The target is a DUF6968 domain-containing protein from Hyphomicrobiales, possibly a single domain of a longer chain.

Target sequence: MLIATRILHIITGASRLPCEVRIHAPEHAGRSWKCRYEIDWPDGARSSAGHGMDAVQALTLTLHRIASDLYASPYHQQGALMFDTPGSGYGFPAIGNLRHRLVGQDATDDGK

The starting design is a 68-residue minibinder: SSSSVLESLKSSGDPFSREMATLIEMALRGDDEEDFMKAIRKISKKNGIEVEDLIDLVEDMVMLVRSQ

In silico complex, binder last:
């Protein structure tokens, strides 16, 4: 079940290509929880999942995985990926070593 | 709170939580891959969790533990 979406854009010359992020409801995976997500990159949609000991943890770690995938993408590295404005961040929370790579509003988010 | 996620798992009354702590500790120590996979297969079978899903869970939990 789809529970949240966010549309990002990739700037290519004078064009803006949409890049949708889709998050699905956390589901049981035996004794653990799994939260699937998709990112519709222009060169091919990709699917993955975050995992946790409960549904909330799976969801939280999925949001971190999404942040990691966005920041690791060639589109971010080229400065072409945006949510609202270039360089304003993407609004997905991050933990650990990823926090040093955050830009814009993402860099000011302390999770409060 | 001064308690870590790992300490909470180790002290839990739930056997699966304690087994997860063991797997996380093995990954953090850099234990031999063969020993890790033996533990994964045993815990997977005991708890009805697919091996691939359990490996992914351990990876996410290790990331979380390292962030503390």
């Amino acid at each position: 079940m789809l529970i949240a979406t966010r549309i990002l854009h990739i700037i290519t010359g004078a064009s803006r290509l949409p890049c949708e992020v889709r998050i699905h409801a956390p589901e049981h995976a035996g004794r653990s929880w799994k939260c699937r997500y998709e990112i519709d990159w222009p060169d091919g949609a990709r699917s993955s999942a975050g995992h946790g000991m409960d549904a909330v943890q799976a969801l939280t770690l999925t949001l971190h995985r999404i942040a990691s995938d966005l920041y690791a993408s060639p589109y971010h590295q080229q400065g072409a990926l945006m949510f609202d404005t270039p360089g304003s961040g993407y609004g997905f929370p991050a933990i650990g070593n990823l926090r040093h790579r955050l830009v814009g509003q993402d860099a000011t988010d302390d999770g409060k | 709170s001064s308690s870590s996620v790992l300490e909470s798992l180790k002290s839990s009354g739930d056997p699966f939580s304690r087994e997860m702590a063991t797997l996380i500790e093995m990954a953090l120590r850099g234990d031999d891959e063969e020993d890790f996979m033996k533990a994964i297969r045993k815990i997977s079978k005991k708890n009805g969790i697919e091996v691939e899903d359990l490996i992914d869970l351990v990876e996410d939990m290790v990331m979380l533990v390292r962030s503390q």

The site on the target spans strands (Ser32, Lys34, His51, Gly52), loops (Arg31, Met53, Ile95) and a helical surface (Gln57, Leu61, His64, Arg65). Each mutant is compared with the incumbent, the best design so far, and all substitutions are in the binder. Structures and outcomes alike come from a prediction model, not from measurement, and real binding may differ.

Q: What happens to predicted affinity on changing phenylalanine 16 to histidine and methionine 61 to tyrosine?

A: It falls. In helix 2, His16 keeps phenylalanine's contacts with target Arg31 and Met53. In helix 4, Tyr61 still meets target Met53 and Gln57, adds Gly52 and Leu61, and hydrogen-bonds to the Met53 backbone, while binder Met63 loses target His64. The extra contacts bring no net gain, perhaps because histidine is less hydrophobic or tyrosine too bulky.

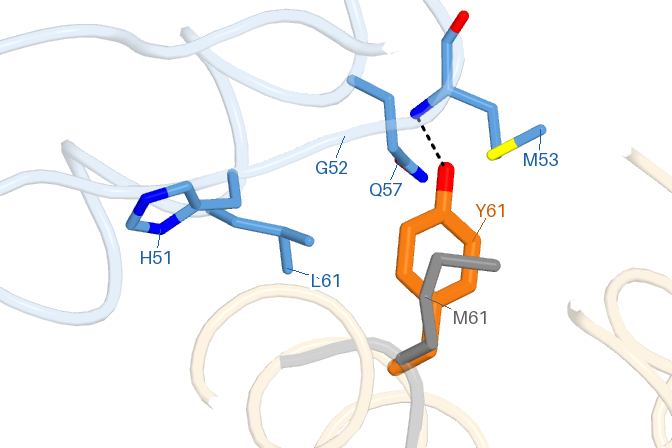
Methionine 61 to tyrosine near target Gly52, Met53, Gln57 and Leu61, with the old side chain gray, the new one orange and target residues blue. Throughout, dashed lines are the polar contacts of just the one model drawn; the text follows the consensus of the predictions, so the two can differ.

Q: Is modelled binding better or worse with phenylalanine 16 to tryptophan and leucine 57 to phenylalanine?

A: Much worse. Trp16 keeps target Arg31 but loses Met53, while Phe57 in helix 4 adds target Ser32 to leucine's His51 and Gly52. Binder Met20 also leaves Met53, and Asn47 leaves Arg31. The larger rings may push the binder off these loops, a cost that new polar contacts with target Arg65 do not repay.

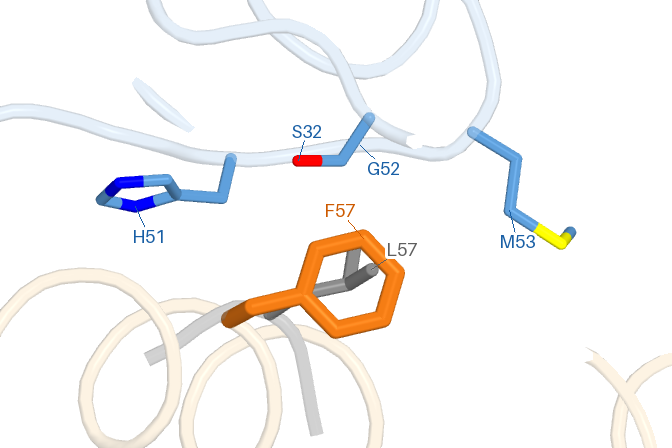
Leucine 57 to phenylalanine beside target Ser32, His51, Gly52 and Met53.

Q: Would dropping the mutant with aspartate 53 to histidine and aspartate 56 to glutamate mean missing a better binder?

A: No, predicted binding declines. In helix 4, binder Asp53 forms a salt bridge with target Lys34 and touches His51; histidine trades both for a hydrogen bond to Ser32. Glu56 turns aspartate's contact with target His51 into a hydrogen bond. Losing the charge pair is a plausible cause.

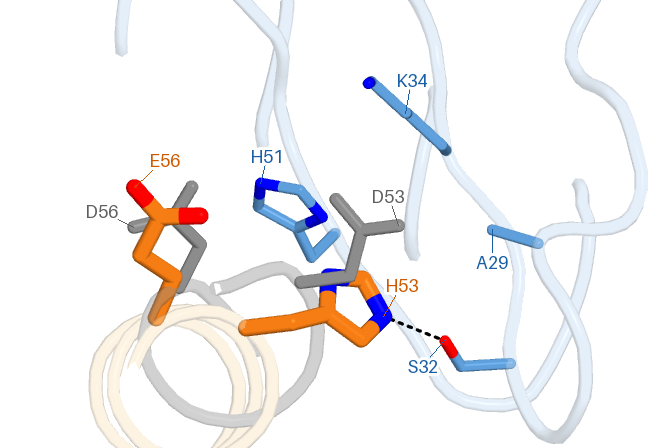
Aspartate 53 to histidine and aspartate 56 to glutamate near target Ser32, Lys34 and His51.

Q: How does computed affinity respond to leucine 9 to glutamate and methionine 20 to alanine?

A: It drops. Both positions, in helices 1 and 2, still touch target Met53, but a charged group and a lone methyl probably cover its greasy side chain less well. Binder Ile49 also loses target Gly30 and Arg31.

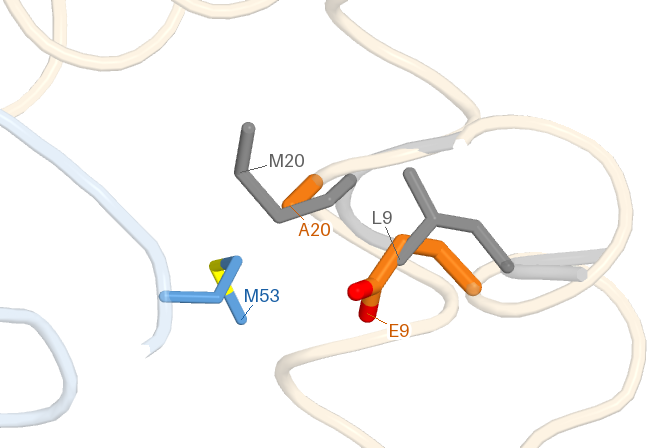
Leucine 9 to glutamate and methionine 20 to alanine around target Met53.

Q: Does predicted binding get worse or better with serine 44 to glycine and methionine 63 to phenylalanine?

A: Better, and this mutant becomes the incumbent. In helix 4, Met63 reaches only target His64, whereas Phe63 lies against Leu61, His64, Ile95 and Gly96, a largely nonpolar patch suited to a ring. Position 44 in helix 3 has no lasting target contact either way, though nearby Asn47 gains a backbone hydrogen bond with target Arg31. The ring is the likelier contributor, but the two substitutions are not separated.

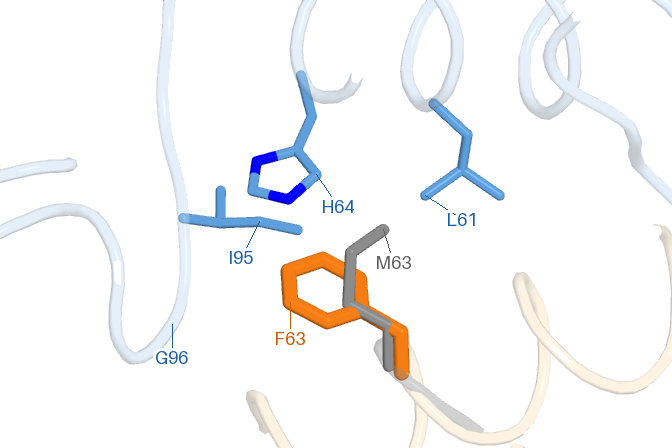
Methionine 63 to phenylalanine among target Leu61, His64, Ile95 and Gly96.

Q: If the panel omits leucine 64 to serine with serine 67 to isoleucine, is a better binder lost?

A: No, expected binding is far weaker. Near the end of helix 4, Leu64 rests against target Gln57, but serine only grazes Gln57 and Leu61. Position 67 moves from target Ile95 to His64, and binder Asn47 loses its backbone bond to Arg31. Removing leucine's bulk may loosen this end of the interface.

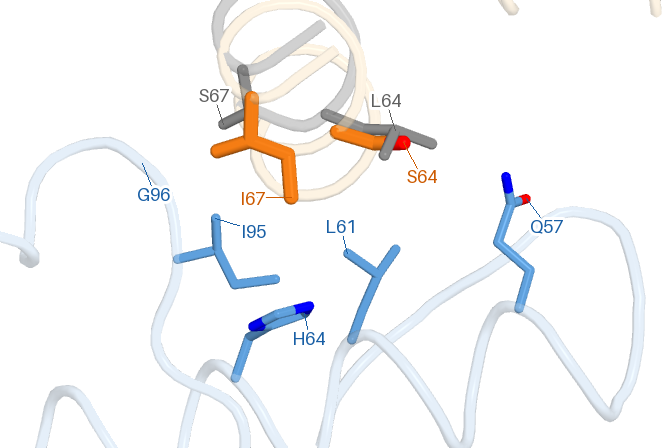
Leucine 64 to serine and serine 67 to isoleucine near target Gln57, Leu61, His64 and Ile95.

Q: What happens to modelled affinity with asparagine 47 to tyrosine and isoleucine 49 to lysine?

A: It falls. Tyr47 still touches target Arg31 but lacks the backbone hydrogen bond. In the adjoining loop, Lys49 exchanges isoleucine's contact with Arg31 for hydrogen bonds to target Ser32 and the Ala29 backbone. These may be poor compensation, particularly with a positive charge now near the arginine.

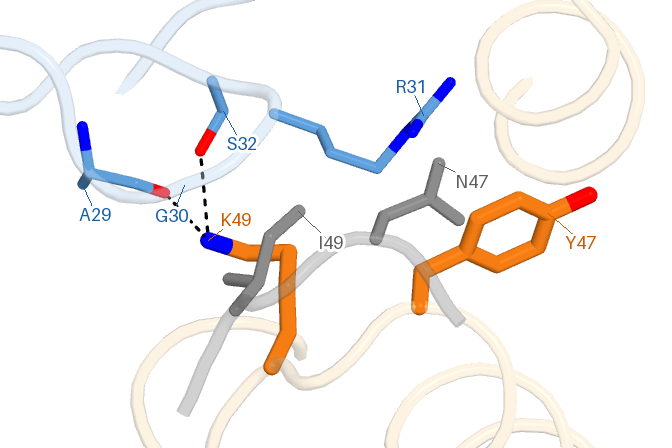
Asparagine 47 to tyrosine and isoleucine 49 to lysine beside target Ala29, Gly30, Arg31 and Ser32.

Q: Which way does predicted binding go with aspartate 14 to tyrosine and aspartate 60 to serine?

A: Sharply down, and the model cannot place the binder reliably. In the incumbent, loop residue Asp14 pairs with target Arg31, while Asp60 in helix 4 pairs with Arg65, hydrogen-bonds to the His51 backbone and touches Leu61. Removing both carboxylates probably releases two anchors on a positively charged site.

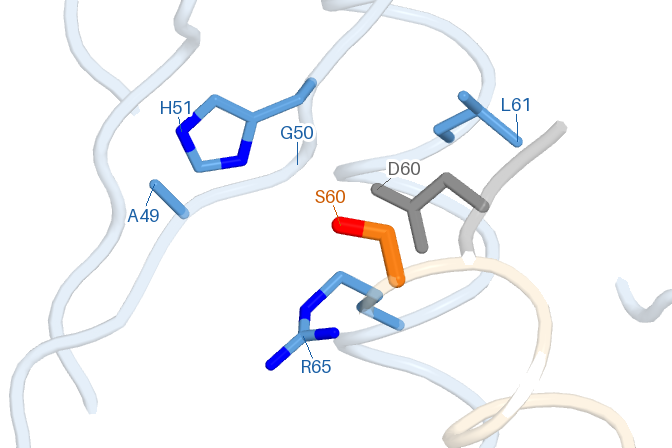
Aspartate 60 to serine near target His51, Leu61 and Arg65.

Q: Would skipping methionine 20 to isoleucine with methionine 61 to glutamine mean missing a better binder?

A: No, it is predicted to bind about the same. Ile20 preserves a hydrophobic contact with target Met53. Gln61 gives up Met53 and hydrogen-bonds to target Gln57, while binder Leu9 and Leu57 pick up Met53, which may balance the loss.

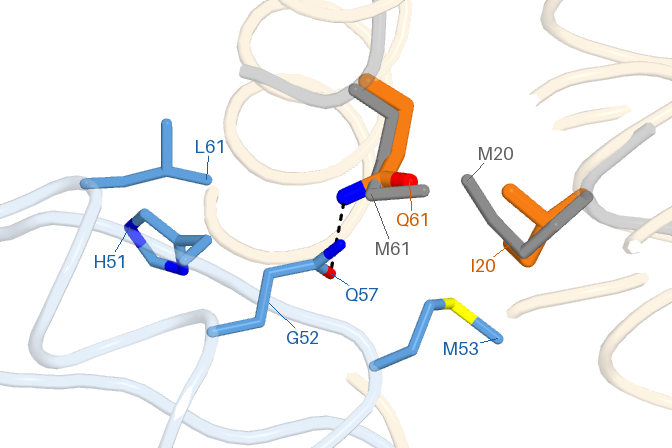
Methionine 20 to isoleucine and methionine 61 to glutamine near target Met53 and Gln57.

Q: What do isoleucine 43 to valine and aspartate 56 to serine do to computed affinity?

A: It holds steady. Position 43 in helix 3 makes no persistent target contact, and Ser56 touches target His51 as aspartate does. Asp56 has no salt bridge to lose, so its charge appears dispensable.

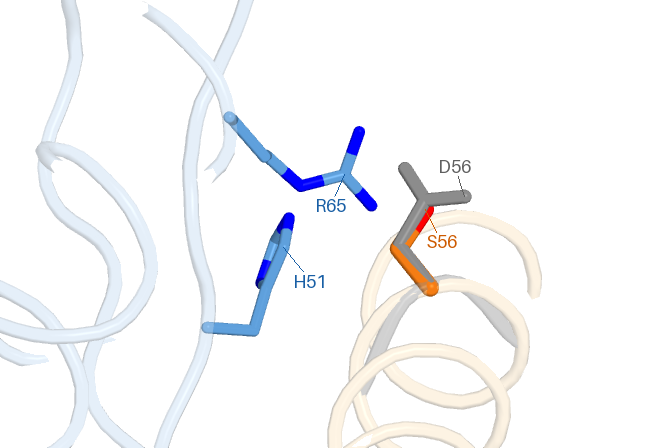
Aspartate 56 to serine near target His51 and Arg65.

Q: Is expected binding better or worse with phenylalanine 16 to aspartate and phenylalanine 63 to methionine?

A: Far worse. Asp16 gains a salt bridge to target Arg31, but binder Asp14 loses its own, and position 16 no longer covers Met53. Met63 retains only target Ile95 from the ring's patch. The mutant seemingly sacrifices two hydrophobic contacts just to relocate a charge pair.

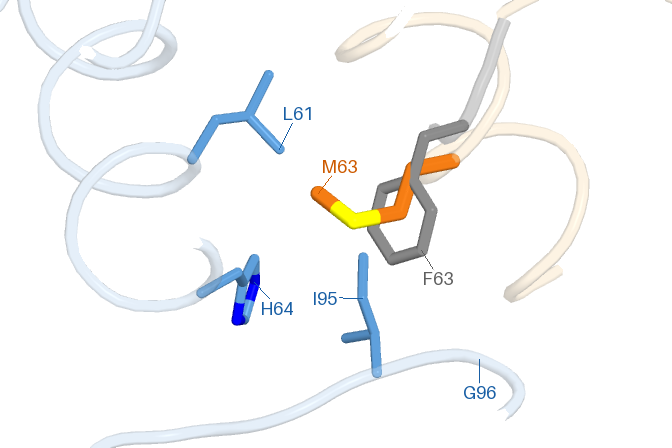
Phenylalanine 63 to methionine among target Leu61, His64, Ile95 and Gly96.

Q: Does leaving out asparagine 47 to arginine with leucine 64 to tyrosine cost the panel a better binder?

A: No, modelled binding weakens. Arg47 keeps both the contact and the backbone bond with target Arg31, though it brings like charges together. Tyr64 meets target Leu61 instead of Gln57, while binder Met61 loses Met53 and Phe63 loses His64. The larger ring may unseat helix 4.

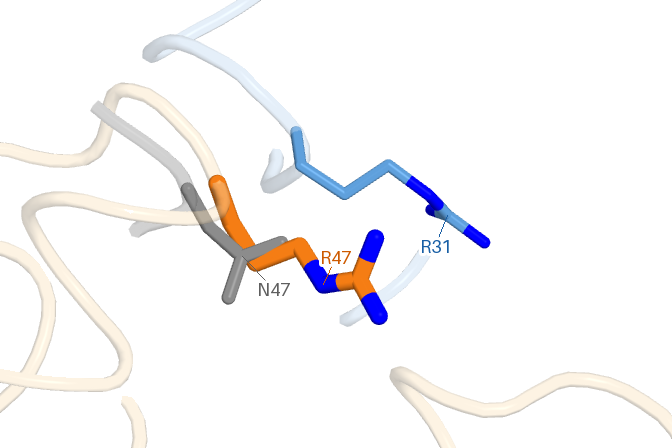
Asparagine 47 to arginine beside target Arg31.

Q: What happens to predicted affinity with phenylalanine 16 to proline and methionine 20 to serine?

A: It falls steeply, and no trustworthy docked arrangement emerges. Both original side chains cover target Met53, and Phe16 also meets Arg31. The replacements offer much less nonpolar surface, and proline may disturb helix 2.

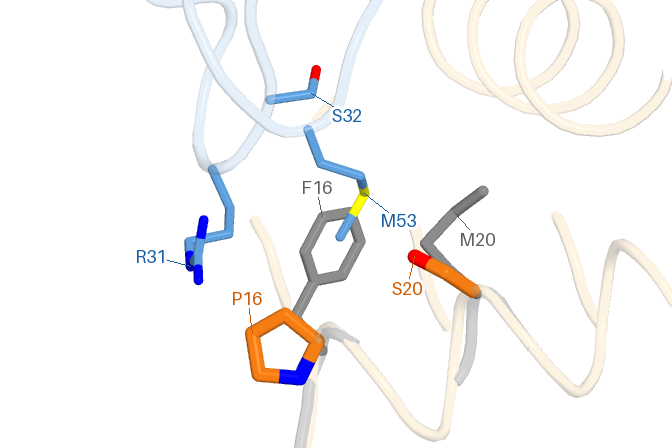
Phenylalanine 16 to proline and methionine 20 to serine, laid onto the earlier design's pose near target Arg31, Ser32 and Met53.

Q: Does computed binding get worse or better with isoleucine 49 to leucine and leucine 64 to tyrosine?

A: Much worse. Ile49 rests against target Arg31, whereas leucine only brushes Arg31 and Ala29, and binder Asn47 loses its backbone bond there. Tyr64 again trades target Gln57 for Leu61. Both Tyr64 mutants decline, and the larger fall here suggests that side-chain shape at 49 matters too.

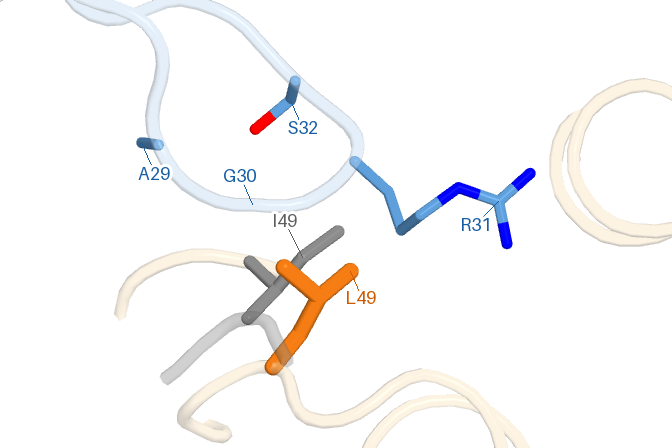
Isoleucine 49 to leucine beside target Ala29, Gly30, Arg31 and Ser32.

Q: Would discarding valine 5 to tyrosine with methionine 61 to serine mean missing a better binder?

A: No, predicted binding is about level. Ser61 loses methionine's contacts with target Met53 and Gln57, while Tyr5 in helix 1 hydrogen-bonds to Gln57, where valine has no stable contact. Either the changes offset each other or Met61 contributes little.

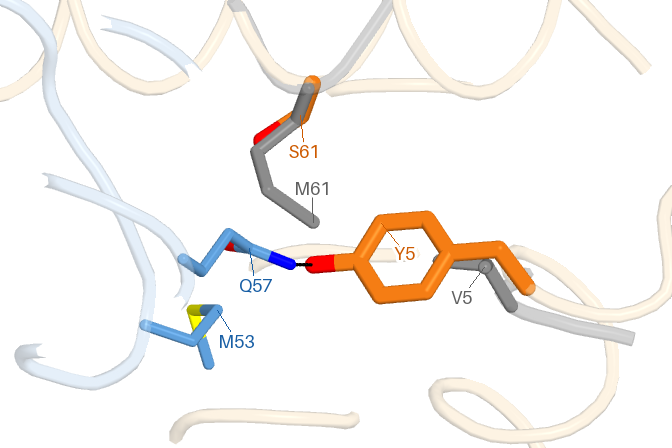
Valine 5 to tyrosine and methionine 61 to serine near target Met53 and Gln57.

Q: How does modelled affinity change with serine 17 to aspartate and leucine 54 to alanine?

A: It rises, and this mutant becomes the incumbent. Position 17 in helix 2 only skims target Met53 before and after, and position 54 in helix 4 has no lasting target contact, so direct contacts do not explain the gain. Binder Leu57 adds target Ser32 and Met53, and Ile49 shifts from Arg31 to Ser32. The binder may settle differently, or its extra negative charge may suit the basic site.

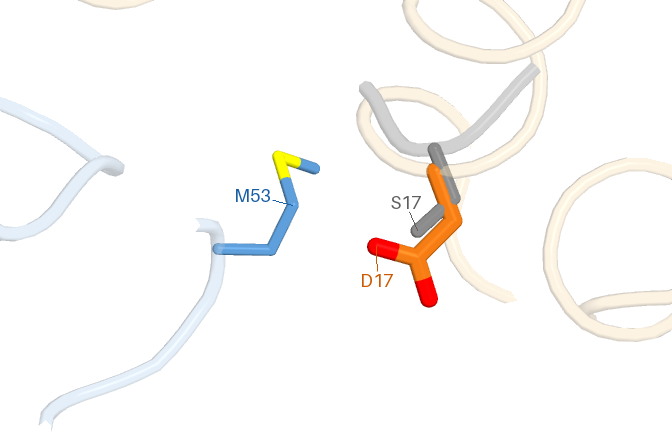
Serine 17 to aspartate near target Met53.

Q: Is predicted binding better or worse with leucine 57 to serine and aspartate 60 to histidine?

A: Far worse, with no dependable placement on the target. Leu57 spans target Ser32, His51, Gly52 and Met53, a surface serine is probably too small to cover. Histidine cannot supply the negative charge that Asp60 offers target Arg65. Both mutants lacking Asp60 fare this way, although each carries a second substitution.

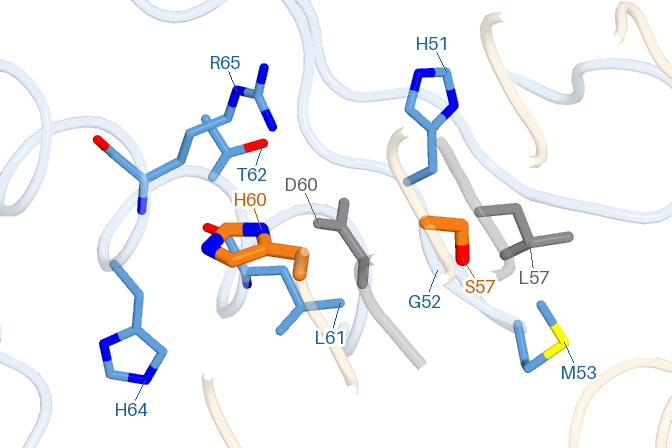
Leucine 57 to serine and aspartate 60 to histidine near target His51, Gly52, Met53 and Arg65.

The best design overall carries serine 17 to aspartate, serine 44 to glycine, leucine 54 to alanine and methionine 63 to phenylalanine. It is predicted to bind far better than the start, with a confidently modelled interface.

Final sequence: SSSSVLESLKSSGDPFDREMATLIEMALRGDDEEDFMKAIRKIGKKNGIEVEDAIDLVEDMVFLVRSQ

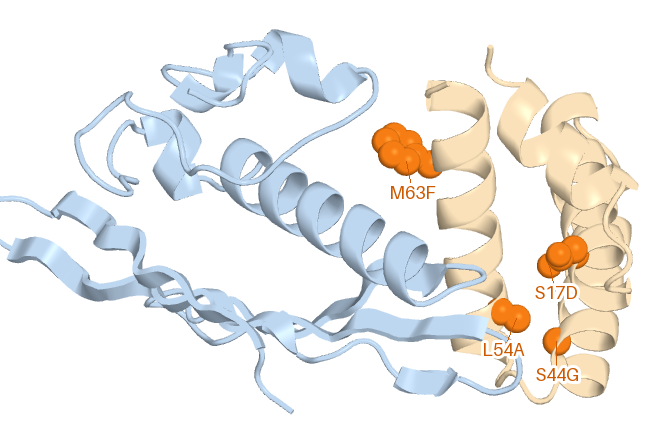
The whole final complex, with the target pale blue, the binder pale orange and the side chains that differ from the start as orange spheres.

Because substitutions come in pairs, each position's role is an inference. The predictions favor carboxylates at binder positions 14, 53 and 60, facing target Arg31, Lys34 and Arg65. They favor hydrophobic cover for target Met53 from Phe16, Leu57 and methionine or isoleucine at 20, along with Phe63 against target Leu61, His64 and Ile95, and Leu64 against Gln57. Asn47 and Ile49 suit the turn around target Arg31 and Ser32, while positions 43, 56 and 61 appear more forgiving.

The predictions disfavor removing those carboxylates, putting small or polar residues at 16, 20, 57 or 64, and placing positive charges near target Arg31. Larger aromatic rings at 16, 47, 57, 61 and 64 also appear only in mutants with weaker predicted binding, even when they add contacts.